Mutations at the interface of a minibinder with a Marinitoga thioesterase-like protein

The surface covered by the binder centred on an exposed β-strand of the target, a fluoroacetyl-CoA-specific thioesterase-like domain-containing protein from Marinitoga. On one side lay a sheet face bearing aromatic and lysine side chains, and on the other a helix carrying glutamates. The starting design, an 80-residue minibinder, paired its first strand with the exposed strand and laid its first helix across the sheet.

Target sequence: MMEVSWGKVKELEGKEFNYSFNVNDEGFLWSEKEDYKNFNLLSTTALLEELFRASTELLEPYIPNHVAVVSSARINHIAPTPYGFKVFMKIKVIYVKENKIKFFAEVYDEMEKIAEAEFKKVIVNRIALKRRTNEKSSKII

Starting binder sequence: SEESEALFALHIAVKRELDKLLGDDNIRLLMLSLKDGIIVARVESSKGRVSVSVPADEDVSQQALKESIVREVMEEIRRQ

Modelled complex:
């Protein structure tokens, strides 16, 4: 019988969290065209996905029966990162306003800063989200 | 801030040590946070997900904190 802890979510405002992962799977690689994989570099889209995953890990304990969906994202991907490298992220909760949360992140590999990003998430009820998308799908045969 | 940079440096040290112990390819993620003098570490690896908490008293060195976090994570993994 768990409810969203809105007060605890609000208390995240201003807090910093650290996250890291290894570039250890082909799914991380730059592949806008097939032959781009030959460069063996971390893709911007994989970096964004890991940022969103980190924010999910942060929020999960406080939002039972809910999900935080990305509503906007901006990223400056400053430097390339080869396959096999470790990636480290400093993530700050910039603000919490009702069910909306803004994050800012600074990202490093083992050698240098590689990115800055900001993104927003909206916390929504799982059932309500599913119902809304089902309603939309039912209007397209 | 000094606290932010110290936590980040600790994260890097913990990540490197855990990768050495578990194998570079076996850790999917590491998250480290500090709240009310308690460091919480979460690890997802090929051997499962674990979460541990370690006190970060002001008289405990960064090296000692790293060692405590790594020890707690490895012990929790073995319990799975």
């Amino acid at each position: 019988m768990m409810e969203v802890s809105w007060g605890k979510v609000k208390e995240l405002e201003g807090k910093e969290f650290n996250y890291s992962f290894n570039v250890n799977d082909e799914g991380f690689l730059w592949s806008e065209k097939e032959d781009y994989k030959n460069f063996n570099l971390l893709s911007t889209t994989a970096l964004l996905e890991e940022l969103f995953r980190a924010s999910t890990e942060l929020l999960e304990p406080y939002i039972p029966n809910h999900v935080a969906v990305v509503s906007s994202a901006r990223i400056n991907h400053i430097a390339p990162t080869p396959y096999g490298f470790k990636v480290f992220m400093k993530i700050k909760v910039i603000y919490v306003k009702e069910n909306k949360i803004k994050f800012f992140a600074e990202v490093y590999d083992e050698m240098e800063k590689i990115a800055e990003a900001e993104f927003k998430k909206v916390i929504v009820n799982r059932i309500a989200l599913k119902r809304r998308t089902n309603e939309k799908s039912s209007k397209i045969i | 801030s000094e606290e932010s940079e110290a936590l980040f440096a600790l994260h890097i040290a913990v990540k490197r040590e855990l990768d050495k112990l578990l194998g570079d390819d076996n850790i999917r993620l590491l998250m480290l946070s500090l709240k009310d003098g308690i460091i919480v570490a979460r690890v997802e690896s090929s051997k499962g997900r674990v979460s541990v908490s370690v006190p970060a008293d002001e008289d405990v060195s960064q090296q000692a904190l790293k060692e405590s976090i790594v020890r707690e994570v490895m012990e929790e993994i073995r319990r799975q």

All structures and effects on binding described here were computed, not measured.

1. Glycine in place of Lys15, in the binder's first helix, was predicted to destabilize the complex severely. The lysine had rested against target Ser20, Lys86 and Phe88 and hydrogen-bonded to Asn22, whereas the mutant could not be placed reliably on the target. Both the missing side chain and glycine's tendency to loosen helices may have contributed. The starting sequence remained the working design.

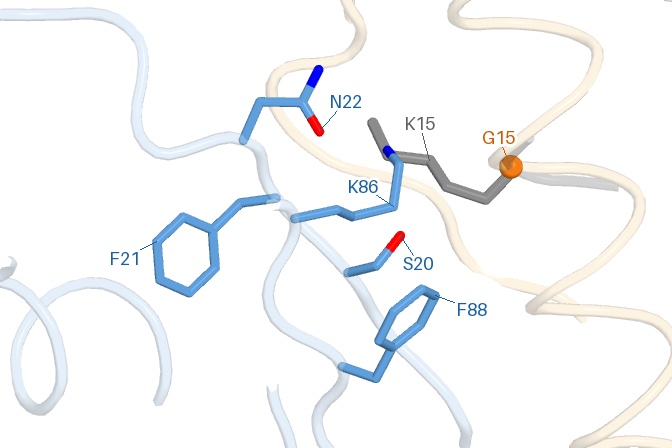
Glycine in place of Lys15, with the old side chain in gray, the new residue in orange and target residues, including Ser20, Asn22, Lys86 and Phe88, in blue. In every panel, a dashed line is a polar contact in that particular model; a bond that most other predictions lack is treated as absent in the text.

2. With arginine in place of Leu29, on the binder's first strand, predicted binding was greatly improved. Leucine had lain against target Tyr19 and Glu57. Arginine kept the packing with Tyr19, added a hydrogen bond to it and formed a salt bridge with Glu50. These polar interactions apparently outweighed any repulsion from target Arg53, which it also touched. This mutant became the working design.

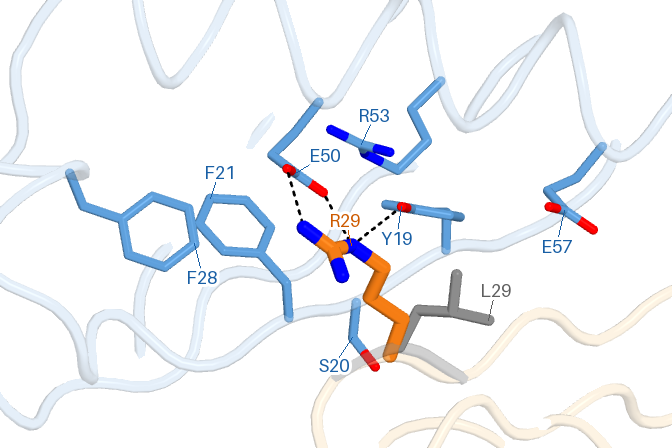
Arginine in place of Leu29, near target Tyr19, Glu50, Arg53 and Glu57.

3. Phenylalanine in place of Lys15, proline in place of Asp25 and phenylalanine in place of Leu32 were together expected to enhance affinity. Binder Phe15 gave up the lysine's hydrogen bond but spread over target Ser20, Phe21, Asn22, Lys86 and Phe88, a broad patch plausibly suited to a flat ring. Phe32 added side-chain packing to an existing backbone bond with target Asn18, while Pro25, in a loop, made no lasting contact. All three were carried forward, their separate contributions unresolved.

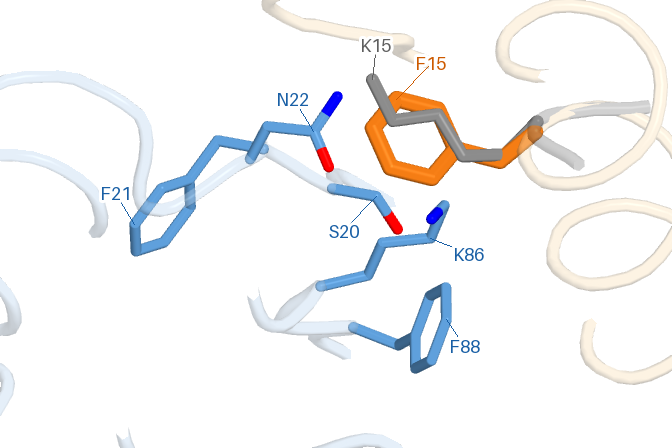
Phenylalanine in place of Lys15, with target Ser20, Phe21, Asn22, Lys86 and Phe88.

4. A mutant with alanine in place of Leu7, lysine in place of Leu30 and valine in place of Met31 was predicted to bind far more weakly and was discarded. Binder Met31 had reached target Phe17, Tyr19, Glu57 and Leu58, but the shorter valine made only a backbone bond to Asn18. The binder's backbone bonds to target Ser20 and Asn22 disappeared, suggesting disturbed strand pairing. Helix position 7 stayed peripheral.

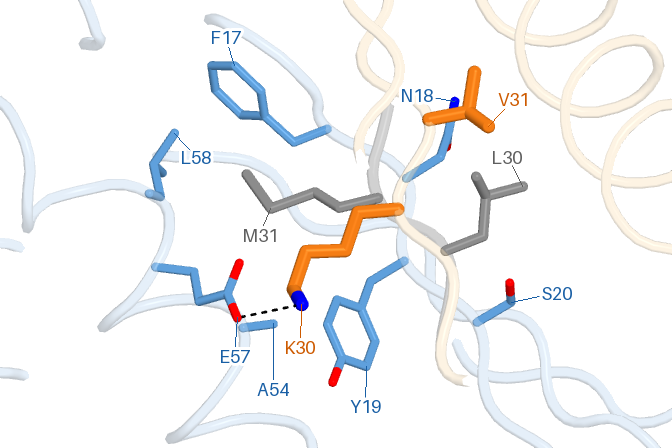
Valine in place of Met31 and lysine in place of Leu30, near target Phe17, Asn18, Tyr19 and Ser20.

5. Serine in place of Ile27, phenylalanine in place of Leu30 and leucine in place of Met31 were predicted to be very harmful in combination. The binder's loop lost its backbone bond from position 27 to target Asn22, Leu31 fell short of target Leu58, and Arg29 no longer hydrogen-bonded to target Tyr19. Phe30 preserved strand pairing without adding any packing. None was retained.

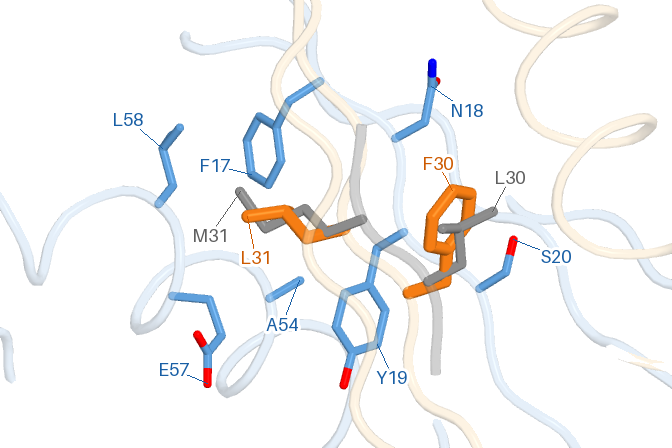
Leucine in place of Met31 and phenylalanine in place of Leu30, beside target Phe17, Ser20, Glu57 and Leu58.

6. With phenylalanine in place of His11, glutamine in place of Phe15 and isoleucine in place of Leu30, predicted binding was sharply reduced. On the binder's helix, Phe11 could not reproduce the histidine's hydrogen bond to target Ser20. Gln15 bonded to that serine instead but left target Phe21 and Asn22 uncovered. Because Ile30 kept its backbone pairing, the helix mutations seemed the likelier cause. The working design stood.

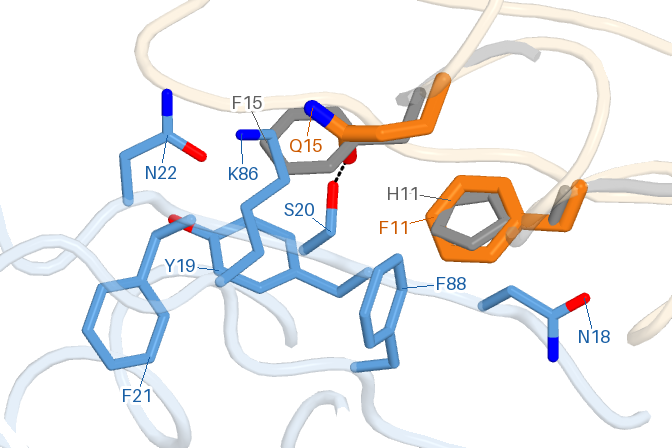
Glutamine in place of Phe15 and phenylalanine in place of His11, with target Ser20, Phe21, Asn22 and Phe88.

7. Tryptophan in place of Arg28, threonine in place of Leu30 and tryptophan in place of Ser33 were expected to reduce affinity greatly and were dropped. The binder's strand kept its backbone bonds, Thr30 added a hydrogen bond to target Ser20, and Trp33 reached target Leu12, Phe17 and Leu58. Binder Phe8 and Phe32 lost some packing, but the contacts did not clearly explain so large an effect.

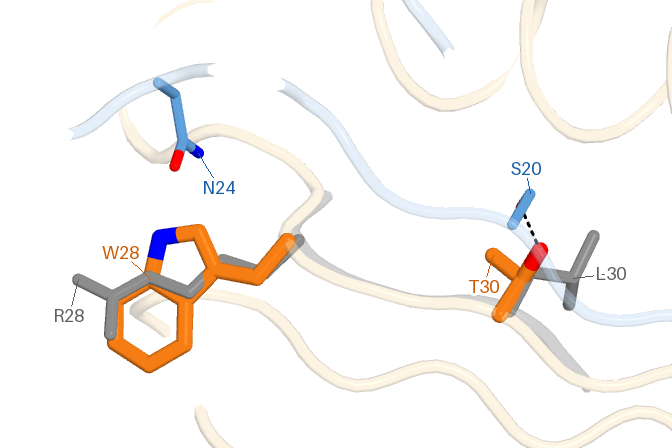
Tryptophan in place of Arg28 and threonine in place of Leu30, near target Ser20 and Asn24.

8. The combination of tyrosine in place of Ser4, leucine in place of Phe15 and tryptophan in place of Met31 was predicted to destabilize the complex strongly. Tyr4, early in the binder's helix, gained packing and hydrogen bonds around target Phe17 and Asn18, and Trp31 kept the methionine's partners. Leu15, however, withdrew from target Ser20, Phe21 and Asn22, a loss that may have outweighed the gains. The mutant was set aside.

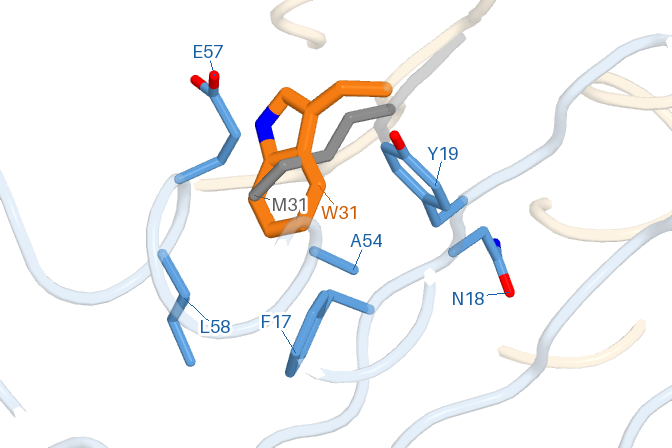
Tryptophan in place of Met31, among target Phe17, Tyr19, Glu57 and Leu58.

9. The combination of serine in place of Asp19, methionine in place of Leu30 and phenylalanine in place of Met31 was predicted to stabilize the complex. Phe31 set its ring between the target's strand and helix, against Phe17, Glu57 and Leu58, and Met30 maintained the backbone bond to target Ser20. On the binder's helix, Ser19 gave up a hydrogen bond to target Asn22 and a salt bridge with Lys86, but binder Asp24 now paired with that lysine, perhaps compensating. All three mutations entered the working design.

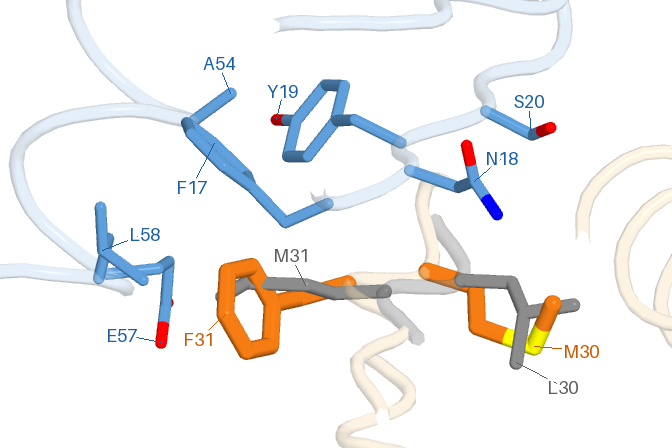
Phenylalanine in place of Met31 and methionine in place of Leu30, with target Phe17, Ser20, Glu57 and Leu58.

10. Alanine in place of Ile27 was predicted to be harmless, though it offered no advantage and was not adopted. This loop residue bonded to target Asn22 and Asn24 through its backbone both before and after, which probably explains why its side chain could be shortened.

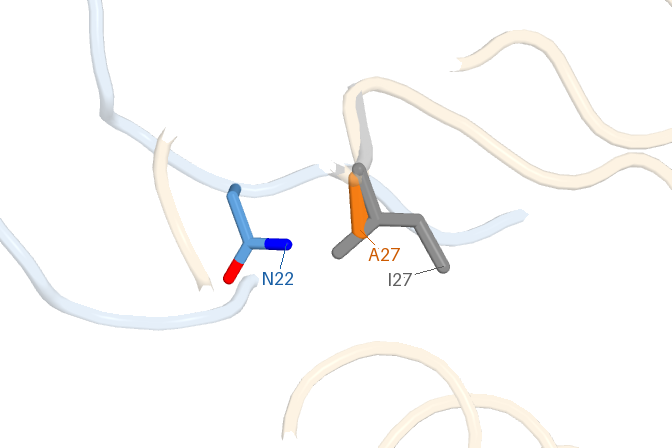
Alanine in place of Ile27, beside target Asn22.

11. Proline in place of Glu2, aspartate in place of Ser19 and leucine in place of Ile27 left predicted binding essentially unchanged. Binder Asp19 recovered its interactions with target Asn22 and Lys86 while binder Asp24 lost its bonds to Asn24 and Lys86, apparently an even exchange. Position 2 made no persistent contact in either form, and Leu27 kept its backbone bonds. The working design was not altered.

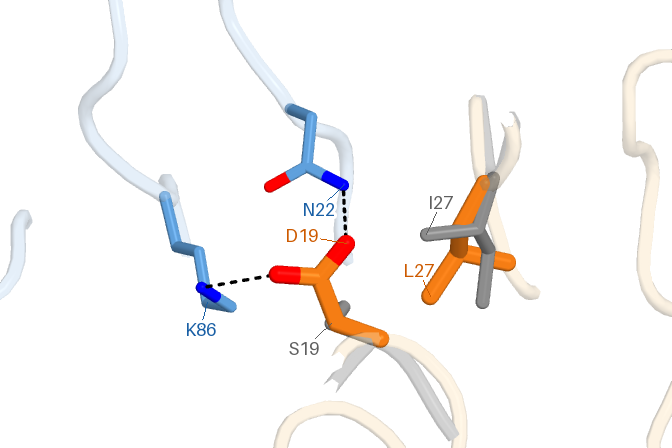
Leucine in place of Ile27 and aspartate in place of Ser19, near target Asn22 and Lys86.

12. Tyrosine in place of Phe8, with tryptophan in place of both Phe15 and Phe31, was predicted to be highly harmful. On the binder's helix, Tyr8 lost target Met89 and Tyr108, although Trp15 kept the same neighbours. Trp31 exchanged target Phe17 and Leu58 for Tyr19. The larger, more polar rings at positions 8 and 31 may have fitted these hydrophobic patches poorly, and the mutant was rejected.

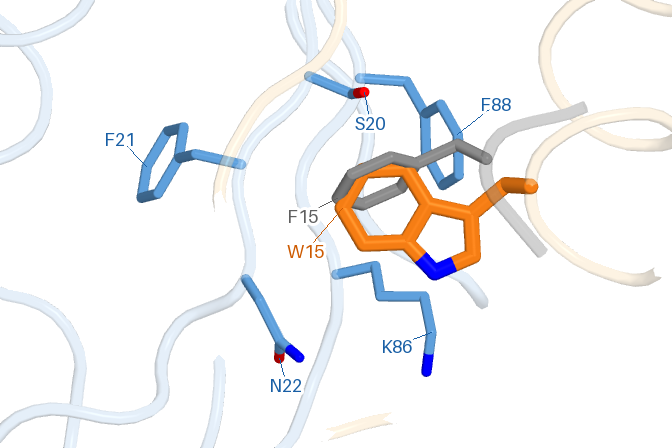
Tryptophan in place of Phe15, with target Ser20, Phe21, Asn22 and Lys86.

13. Asparagine in place of His11, glutamine in place of Met30 and threonine in place of Val40 were expected to reduce affinity and were not kept. Asn11 still hydrogen-bonded to target Ser20 but lacked the histidine ring's contact with Phe88. Gln30 retained its backbone bond, while binder Arg29 lost touch with target Phe21. Position 40, on the binder's second strand, never engaged the target consistently, so any effect there was probably indirect.

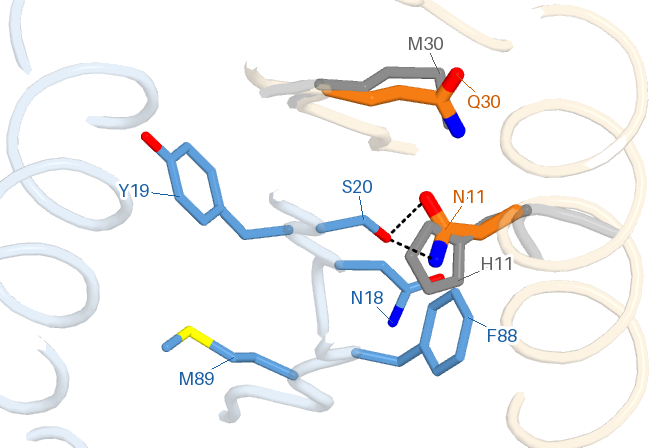
Asparagine in place of His11 and glutamine in place of Met30, near target Asn18, Ser20 and Phe88.

14. With alanine in place of Phe15, methionine in place of Phe31 and leucine in place of Phe32, predicted binding was reduced. The small Ala15 touched only target Phe88, and Leu32 kept its backbone bond to target Asn18 without packing against it. Met31 added target Tyr19 to that position's contacts. Removal of any of the rings could have contributed, and the working design kept them all.

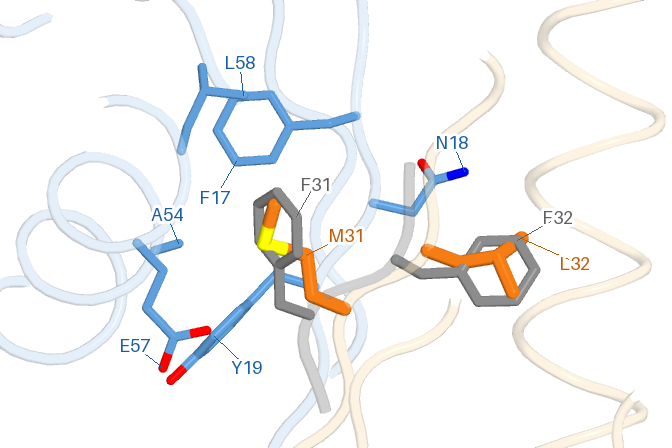
Methionine in place of Phe31 and leucine in place of Phe32, beside target Phe17, Asn18, Tyr19 and Leu58.

15. Methionine in place of Phe31, on its own, was predicted to be harmful. It touched target Phe17, Glu57 and Leu58, as phenylalanine had, and Tyr19 besides, but nearby binder Phe32 lost its packing with target Asn18 and binder Arg42 its salt bridge with Glu57. The rigid ring may have filled the site and supported its neighbours better than a flexible chain. Phe31 was retained.

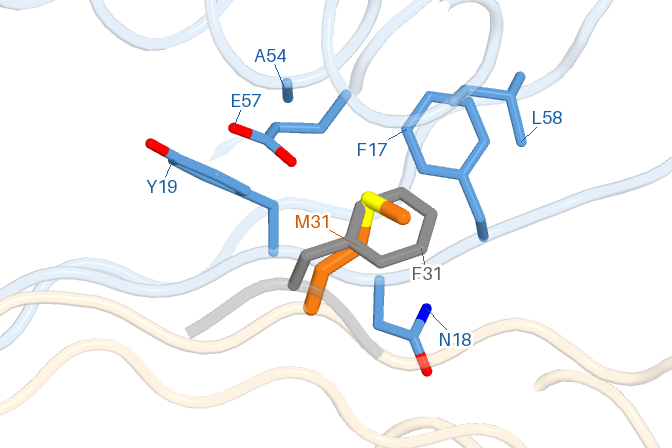
Methionine in place of Phe31, among target Phe17, Tyr19, Glu57 and Leu58.

16. Tyrosine in place of Ser4, with leucine in place of both Phe15 and Arg28, was expected to reduce affinity severely. Tyr4 traded a hydrogen bond to target Glu16 for packing, Leu15 again missed target Ser20, Phe21 and Asn22, and binder Phe8 lost target Met89 and Tyr108. Leu28 preserved its backbone bond, so a less well seated helix was a plausible cause. The mutations were discarded.

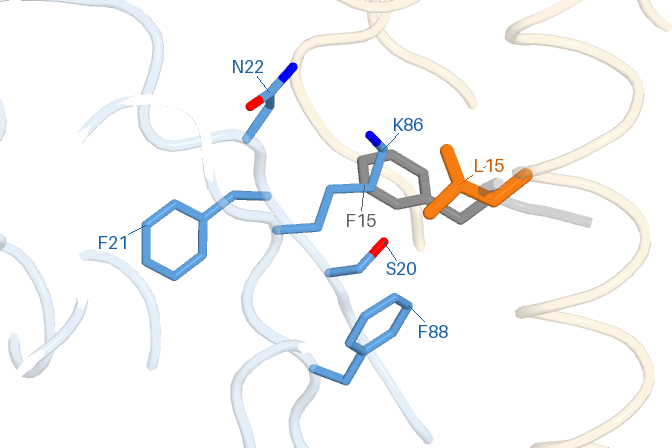
Leucine in place of Phe15, with target Ser20, Phe21, Asn22, Lys86 and Phe88.

The best design overall was mutant 9, which had a confidently modelled interface and far better predicted binding than the starting design. It carried the new residues Phe15, Ser19, Pro25, Arg29, Met30, Phe31 and Phe32.

Final binder sequence: SEESEALFALHIAVFRELSKLLGDPNIRRMFFSLKDGIIVARVESSKGRVSVSVPADEDVSQQALKESIVREVMEEIRRQ

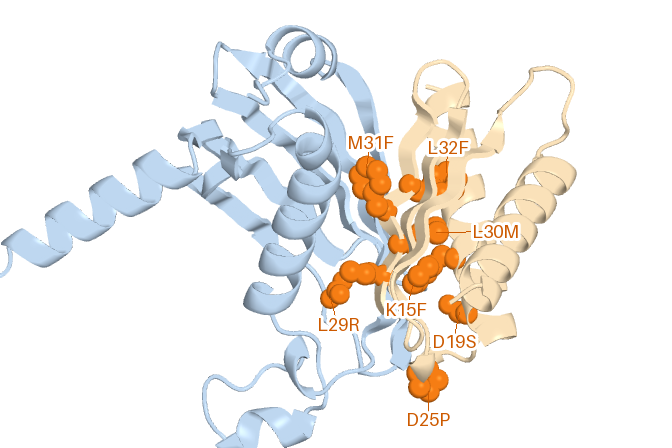
The final complex, with the target in pale blue, the binder in pale orange and side chains that differ from the start as orange spheres.

Against this target, the predictions favored a binder strand whose backbone at positions 28, 30 and 32 paired with target Asn22, Ser20 and Asn18. Single mutations gave the clearest support to the side chains in between: arginine at 29, long and charged enough to bond with target Tyr19 and Glu50, and phenylalanine at 31, against target Phe17 and Leu58. On the binder's helix, they favored a substantial side chain at 15, with phenylalanine in the best design. Less certainly, because the evidence came from combined mutations, they favored phenylalanine at 8 and 32 and histidine at 11, which offered both a ring and a hydrogen bond. Binder positions 19 and 27 tolerated some variation. The predictions argued against glycine at 15, and against combinations that shrank that side chain, broke the strand pairing or introduced tryptophan at the interface, even where a larger residue touched more of the target.